The surface this binder covers is a mostly helical face of an RNA polymerase sigma factor from Lachnospiraceae, where a hydrophobic patch lies among charged side chains.

Target sequence, possibly a single domain: MAEEEKLLMRLKNRKRNAIDEAIEVYTPYLSTVLYNMLGNRLPKEDIEEILSDVFVTLWKNADTIDLEKGTLRAYLAAVARNFALKN

Starting design, a 73-residue minibinder: SEGFEEAIKEAYEYFKSEAERLIKRSEERIEKIKEESGGSKDGDEEIEVLESMIEYYKRKIREGKAFVKKLLQ

Here is the predicted structure of the unmutated complex.
């Protein structure tokens, strides 16, 4: 929780290394979410494009994220699932 | 055992091959964004994410090679 708060604040402050850290920390988890939903339906390249879109969403919209509603991990999983459902 | 070590090598080579394809596609996507949307906020933000993902996969390739090497000692 405290680590997610620090990461989110750095994302809100547009620190370039914050998106690097988010990708390092969350790619294994988000890959699992996306491949479980889409692995039998889409090529790996298309799933990886969705993964990049999740991080673009995070990078563009960090100011709107409220950790009182849930964790950053849960926010990212919800974004990933929303992209997966549109495919 | 030799069978286990061979399986790990094959898994790593498969991962490396797939990661290299994803890197190449991401590099091509970056070049396309630069041609179509270079200088825009949205284009620049997408490029930043793609560059970070490329470096992530390059790092995993290097870490995986080191891991396999240690396993075979």
């Amino acid at each position: 929780m405290a680590e997610e708060e620090k990461l989110l604040m750095r994302l809100k402050n547009r620190k370039r290394n914050a998106i690097d850290e988010a990708i390092e920390v969350y790619t294994p988890y988000l890959s699992t979410v996306l491949y479980n939903m889409l692995g039998n339906r889409l090529p790996k390249e298309d799933i990886e494009e969705i993964l990049s879109d999740v991080f673009v969403t995070l990078w563009k919209n960090a100011d709107t994220i409220d950790l009182e509603k849930g964790t950053l991990r849960a926010y990212l999983a919800a974004v990933a699932r929303n992209f997966a459902l549109k495919n | 055992s030799e069978g286990f070590e061979e399986a790990i090598k094959e898994a790593y080579e498969y991962f490396k091959s797939e990661a290299e394809r994803l890197i190449k596609r991401s590099e091509e996507r970056i070049e396309k964004i630069k041609e179509e949307s270079g200088g825009s906020k949205d284009g620049d933000e997408e490029i930043e994410v793609l560059e970070s993902m490329i470096e992530y996969y390059k790092r995993k390739i290097r870490e995986g090679k080191a891991f396999v090497k240690k396993l075979l000692q």

The binder's second helix lies across target I23, F55, V56 and W59, while its first runs along an acidic stretch including target E45, E48 and D53. All structures and outcomes here are computed by a model, so they are plausible but unmeasured.

Each variant changes the working design, the best binder so far, and replaces it only if predicted binding improves.

## Variant 1

F15->R changes a first-helix residue with no steady target contact. E48->T shortens a second-helix residue that rests against target R16 and hydrogen-bonds to W59. Together they are expected to enhance affinity, and both carry forward. Binder T48 still touches both partners, and binder E18 gains a salt bridge to target K44, though neither change can be credited alone.

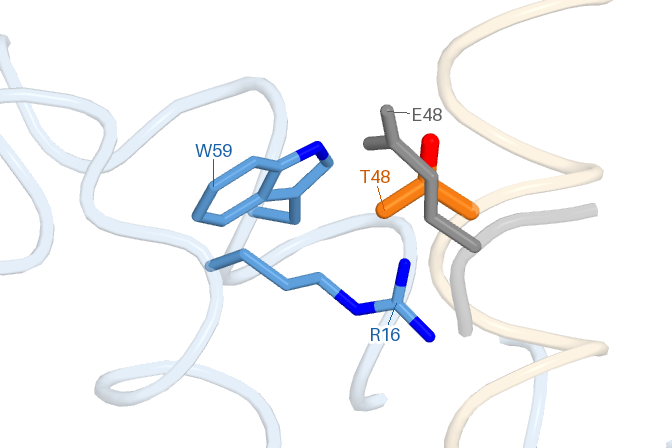
E48->T beside target R16 and W59, with the old side chain gray, the new one orange and target residues blue. Throughout, dashed lines are the polar contacts of just the one model drawn; the discussion ignores those that don't recur across predictions.

## Variant 2

V49->I enlarges a valine seated on target F55, V56 and W59, and E51->K reverses a charge that grazes target R16. The pair is predicted to diminish binding. Isoleucine also reaches target I19, but neighboring binder E45 and T48 lose some packing, suggesting that the extra bulk nudges the helix.

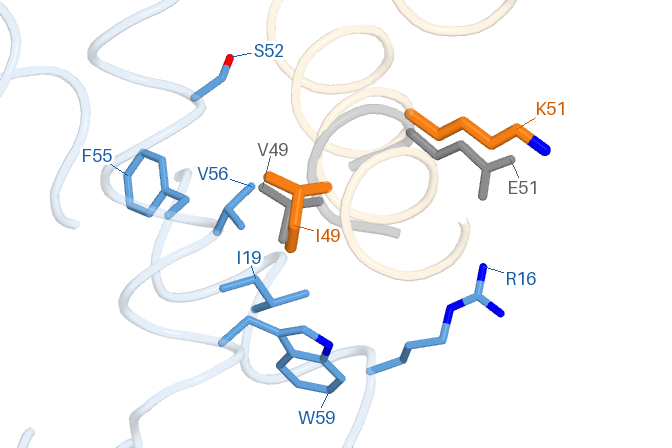
V49->I and E51->K near target R16, I19, F55, V56 and W59.

## Variant 3

R25->H replaces an arginine bridging to target D46 and E49, while D42->E, E45->D and T48->A alter residues facing target R14, R16, W59 and K60. This set is expected to reduce affinity. Binder positions 25 and 42 lose their salt bridges and A48 hardly reaches the target, any of which could contribute.

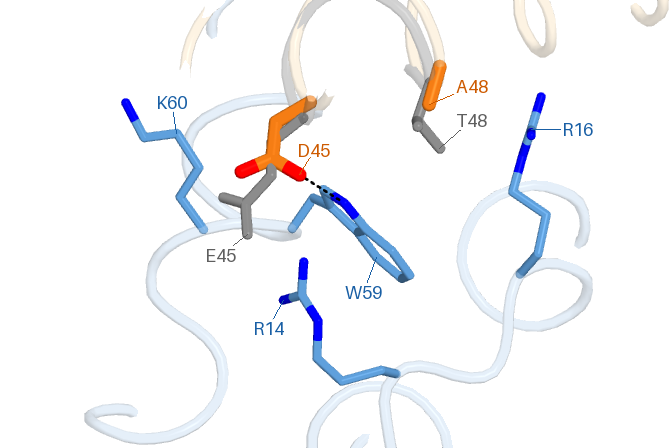
E45->D and T48->A with target R14, R16, W59 and K60.

## Variant 4

Binder L50 brushes target S52, and binder R59 pairs with target E24. With L50->T and R59->H, predicted binding stays about level. Target E24 loses its salt bridges to binder positions 59 and 60, so these probably add little, as is common for exposed ion pairs.

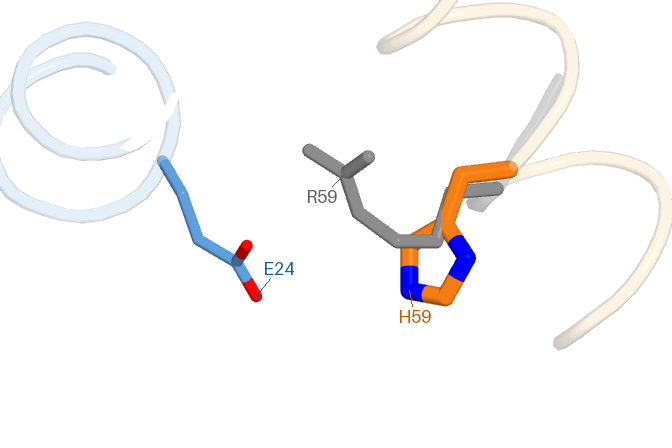
R59->H next to target E24.

## Variant 5

R21->K swaps an arginine paired with target E45, and V49->M lengthens the side chain on target F55, V56 and W59. They are predicted to diminish binding sharply. No reliable bound arrangement emerges, so new contacts are unknown, though methionine may be too long for the valine's seat.

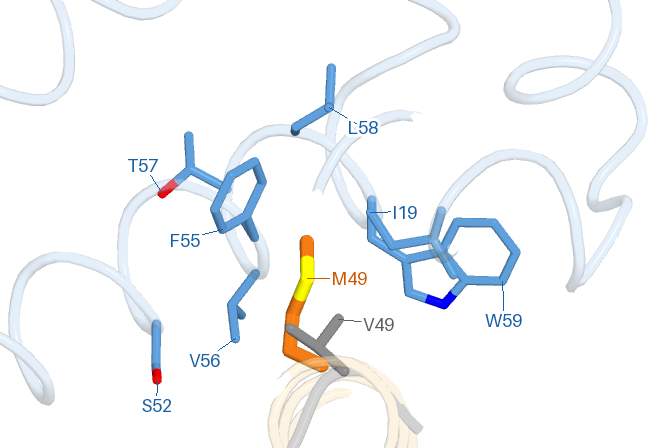
V49->M laid onto the earlier design's pose, near target I19, F55, V56 and W59.

## Variant 6

E10->A lies off the interface. E18->V and D42->S replace the salt-bridge partners of target K44 and K60, and Y57->W replaces a tyrosine hydrogen-bonded to target E48. The combination is predicted to boost binding and becomes the working design.

Binder V18 lies against target K44 and E45, binder S42 hydrogen-bonds to target K60, and the tryptophan only skims target E48. Binder S52 also gains a hydrogen bond to target R16. Shedding negative charge may suit this acidic surface, but the individual effects cannot be separated.

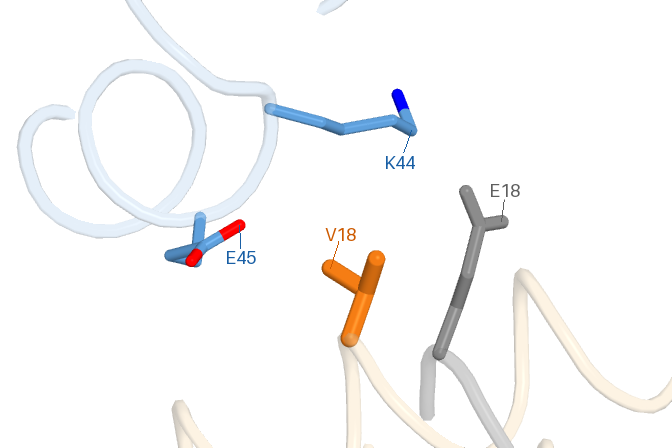
E18->V beside target K44 and E45.

## Variant 7

I33->V trims a residue without a lasting target contact, and T48->Q lengthens one touching target R16 and W59. Expected affinity is essentially unchanged. Glutamine hydrogen-bonds to target W59 while binder S52 loses its bond to target R16, perhaps an even trade.

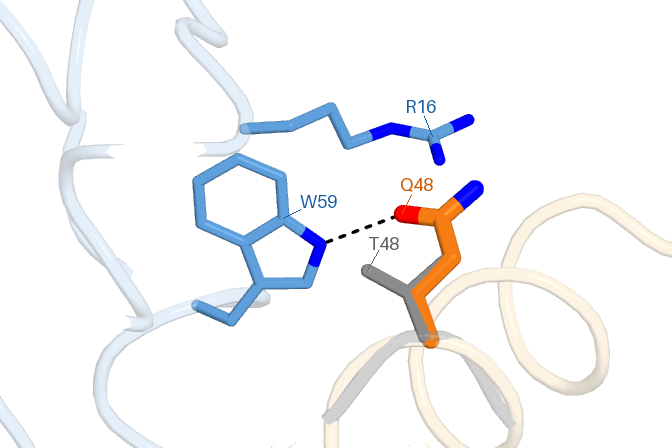
T48->Q with target R16 and W59.

## Variant 8

R29->I replaces the partner of target D53. E45->A shortens a glutamate that pairs with target R14 and leans on W59 and K60. These changes are expected to reduce affinity. Isoleucine meets target E49 and alanine retains target K60, but both original salt bridges vanish, a likely cost despite a new one elsewhere.

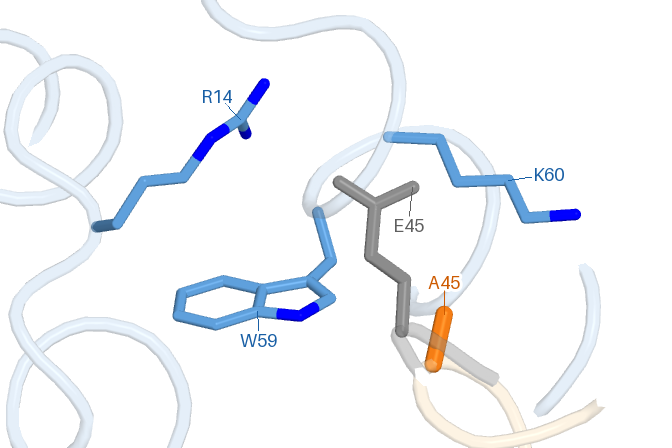
E45->A near target R14, W59 and K60.

## Variant 9

R25->K alters the link to target D46 and E49, and E46->L the contact with target V56. S52->A removes a hydroxyl bonded to target R16 and D20, and K60->F a charge paired with target E24. The set is predicted to diminish binding greatly. Lysine keeps only the bridge to target E49, and the other new residues make little contact. The lost polar links and looser packing by binder M53 may share the blame.

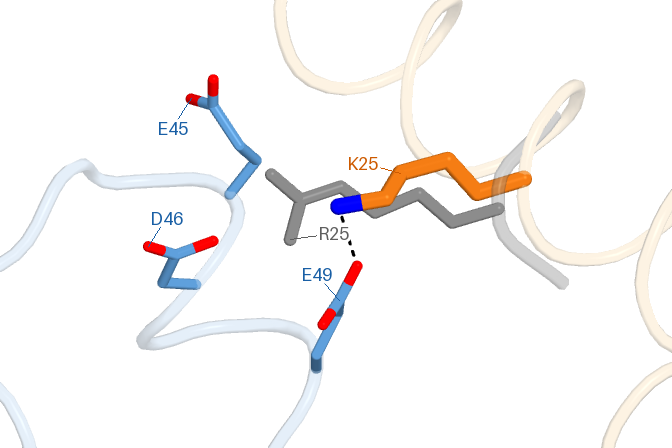
R25->K facing target E45, D46 and E49.

## Variant 10

Binder L22 rests on target E45, E48 and E49, beside binder R25 and its salt bridges. L22->K with R25->W is expected to reduce affinity substantially. Lysine pairs with target E48 and tryptophan packs broadly, but salt bridges from binder positions 21, 25 and 29 disappear. Aromatic packing seems a poor substitute for that charged network.

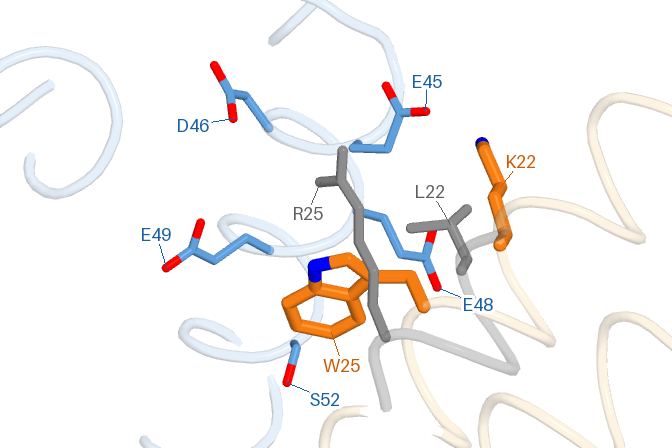
R25->W and L22->K along target E45, D46, E48, E49 and S52.

## Variant 11

E45->T replaces the partner of target R14, and M53->Y changes a methionine nestled among target I23, L51, S52 and F55. Predicted binding falls steeply. Tyrosine keeps those neighbors and adds hydrogen bonding to target E48, but the salt bridge to target R14 goes, as do hydrogen bonds to target R16 and K60. The rigid ring may also fit less comfortably than flexible methionine.

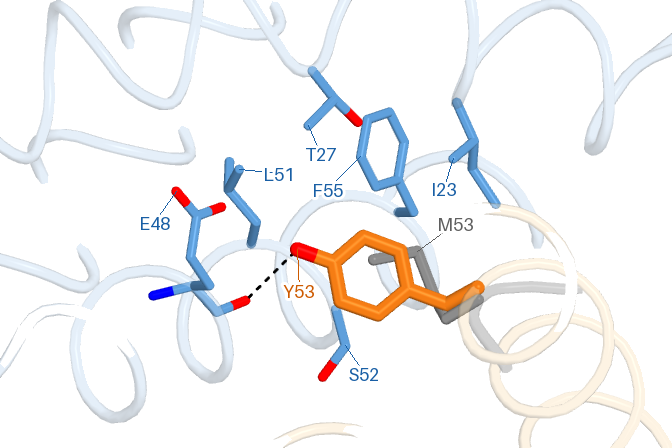
M53->Y among target I23, E48, L51, S52 and F55.

## Variant 12

L22->I reshapes the leucine on the acidic stretch, and K41->E reverses a charge with no steady partner. S42->D and W57->Y restore starting residues at contacts with target K60 and E48. The variant is predicted to diminish binding. The original salt bridge and hydrogen bond return, but isoleucine misses target E49, and the added negative charge may be unwelcome.

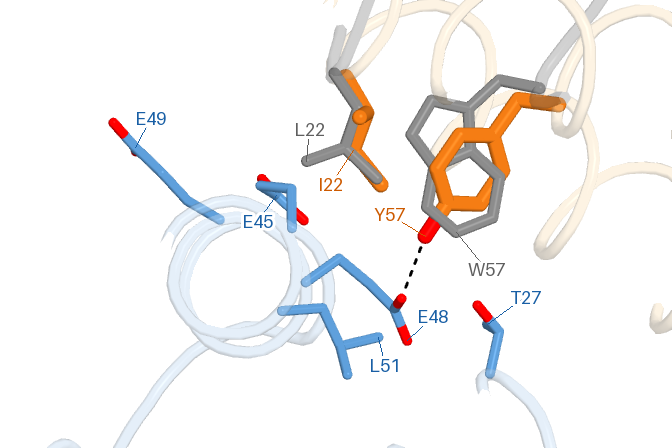
L22->I and W57->Y near target E45, E48 and E49.

## Variant 13

L22->K puts a charge where leucine meets target E45, E48 and E49, while V49->L enlarges the valine on the hydrophobic patch. This is expected to reduce affinity severely. The model cannot place the binder with confidence, so crowding at position 49 is only a possible explanation.

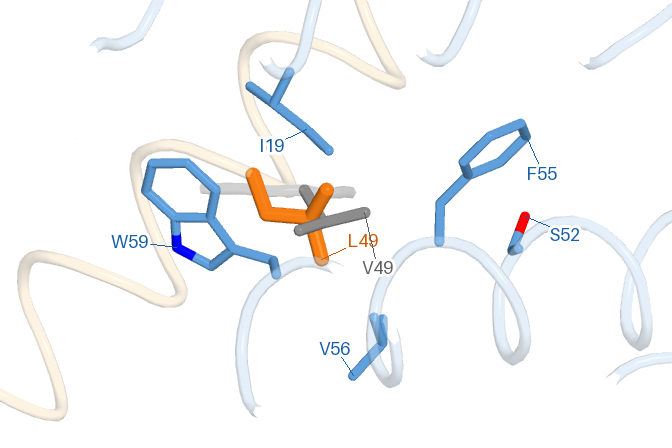
V49->L with target I19, F55, V56 and W59.

## Variant 14

E46->F changes a residue touching target V56, and M53->S shrinks the one among target I23, L51, S52 and F55. Together they are predicted to diminish binding. Phenylalanine keeps the contact with target V56, but serine scarcely reaches its neighbors, probably leaving hydrophobic surface uncovered.

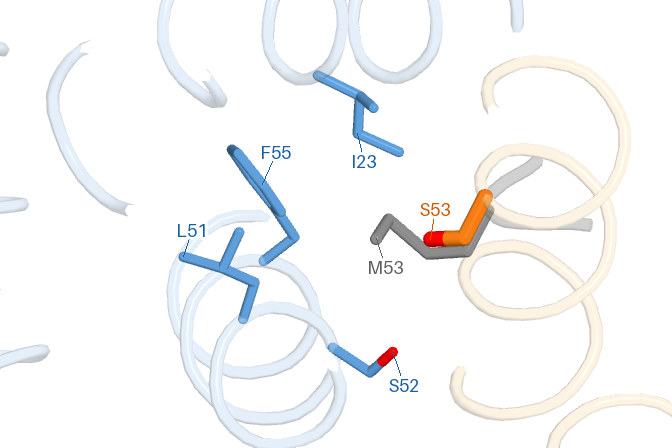
M53->S beside target I23, L51, S52 and F55.

## Variant 15

E45->F, T48->D and V49->A alter the residues around target W59, and E51->Y changes one that skims target R16. The combination is expected to reduce affinity. Phenylalanine touches target R14 without a salt bridge, and alanine no longer reaches target F55. Those losses plausibly outweigh a new backbone hydrogen bond between binder D48 and target R16.

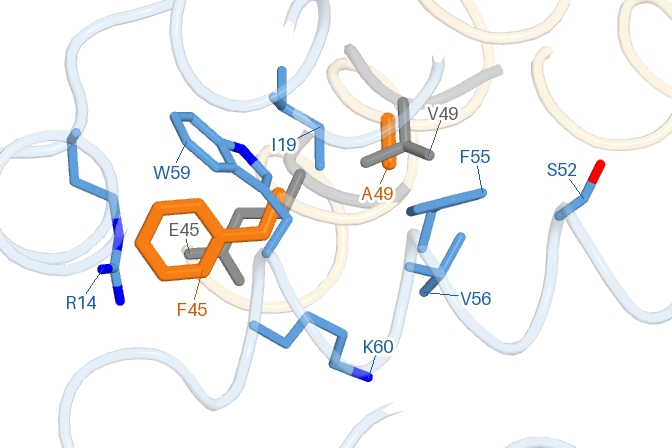
V49->A and E45->F near target R14, F55, V56, W59 and K60.

## Variant 16

L22->A trims the leucine on the acidic stretch, E45->L and T48->E change neighbors of target W59, and K69->P lies outside the interface. They are predicted to diminish binding. Binder E48 hydrogen-bonds to target R16 and W59, but alanine packs less and leucine cannot pair with target R14. Those losses may be responsible, and proline could also disturb the helix.

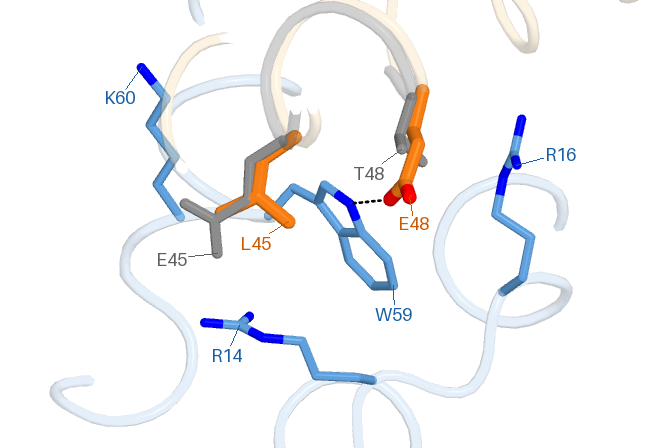
E45->L and T48->E with target R14, R16, W59 and K60.

## Variant 17

Y14->F and R25->M alter contacts with target K44 and the acidic stretch. L50->Y enlarges a residue grazing target S52, and S52->N changes the serine bonded to target R16 and D20. Expected affinity drops drastically. With no trustworthy bound structure, contacts cannot explain why.

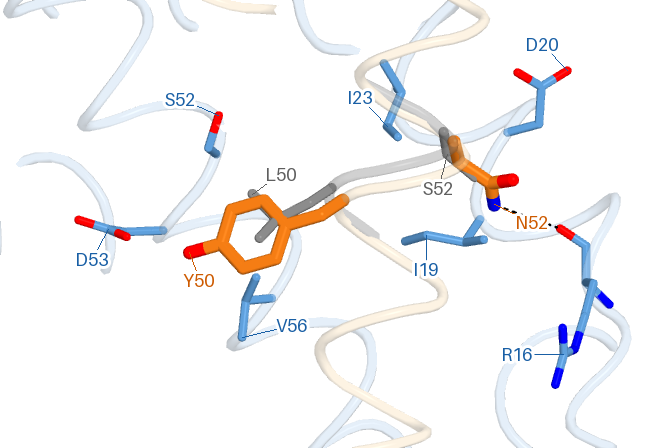
S52->N and L50->Y near target R16, D20, S52 and V56.

## Variant 18

Y14->Q replaces a ring resting on target K44, and T48->Q revisits the contact with target R16 and W59. Predicted binding holds roughly steady. Binder Q14 only brushes target K44, and binder Q48 brings the same hydrogen-bond trade as in variant 7, suggesting that both positions have some latitude.

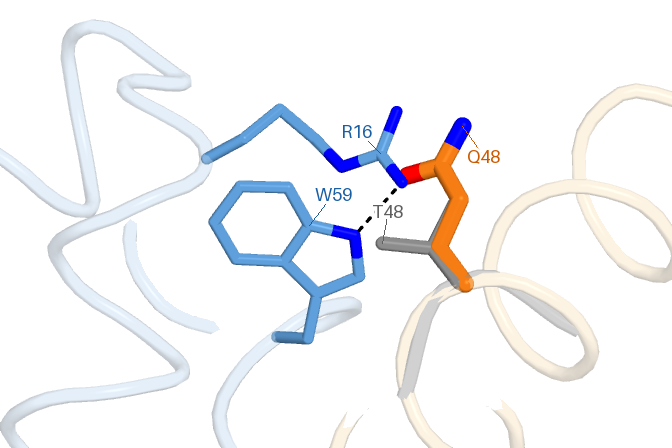
T48->Q next to target R16 and W59.

## What this target wants

The best design overall is variant 6, which carries E10->A, F15->R, E18->V, D42->S, E48->T and Y57->W. It is predicted to bind better than the start, with a confidently modelled interface.

Final sequence: SEGFEEAIKAAYEYRKSVAERLIKRSEERIEKIKEESGGSKSGDEEITVLESMIEYWKRKIREGKAFVKKLLQ

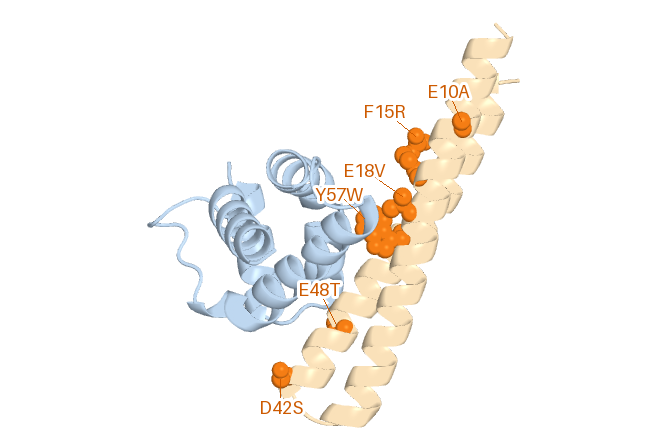
The whole final complex, with the target pale blue, the binder pale orange and side chains that differ from the start as orange spheres.

Because changes came in groups, preferences at single positions are inferences. On the binder's second helix, the predictions favor closely sized hydrophobic residues: V49 against target F55, V56 and W59, and M53 against target I23, L51 and F55. Around them, they favor binder E45 pairing with target R14 and a small hydroxyl at binder position 52 bonding to target D20.

On the first helix, they favor L22 for packing, with R21, R25 and R29 reaching target E45, D46, E49 and D53. Binder positions 14, 48, 50 and 59 appear more forgiving. The predictions argue against resizing binder V49 or M53, giving up the salt bridge to target R14, removing those arginines, or making the binder more acidic.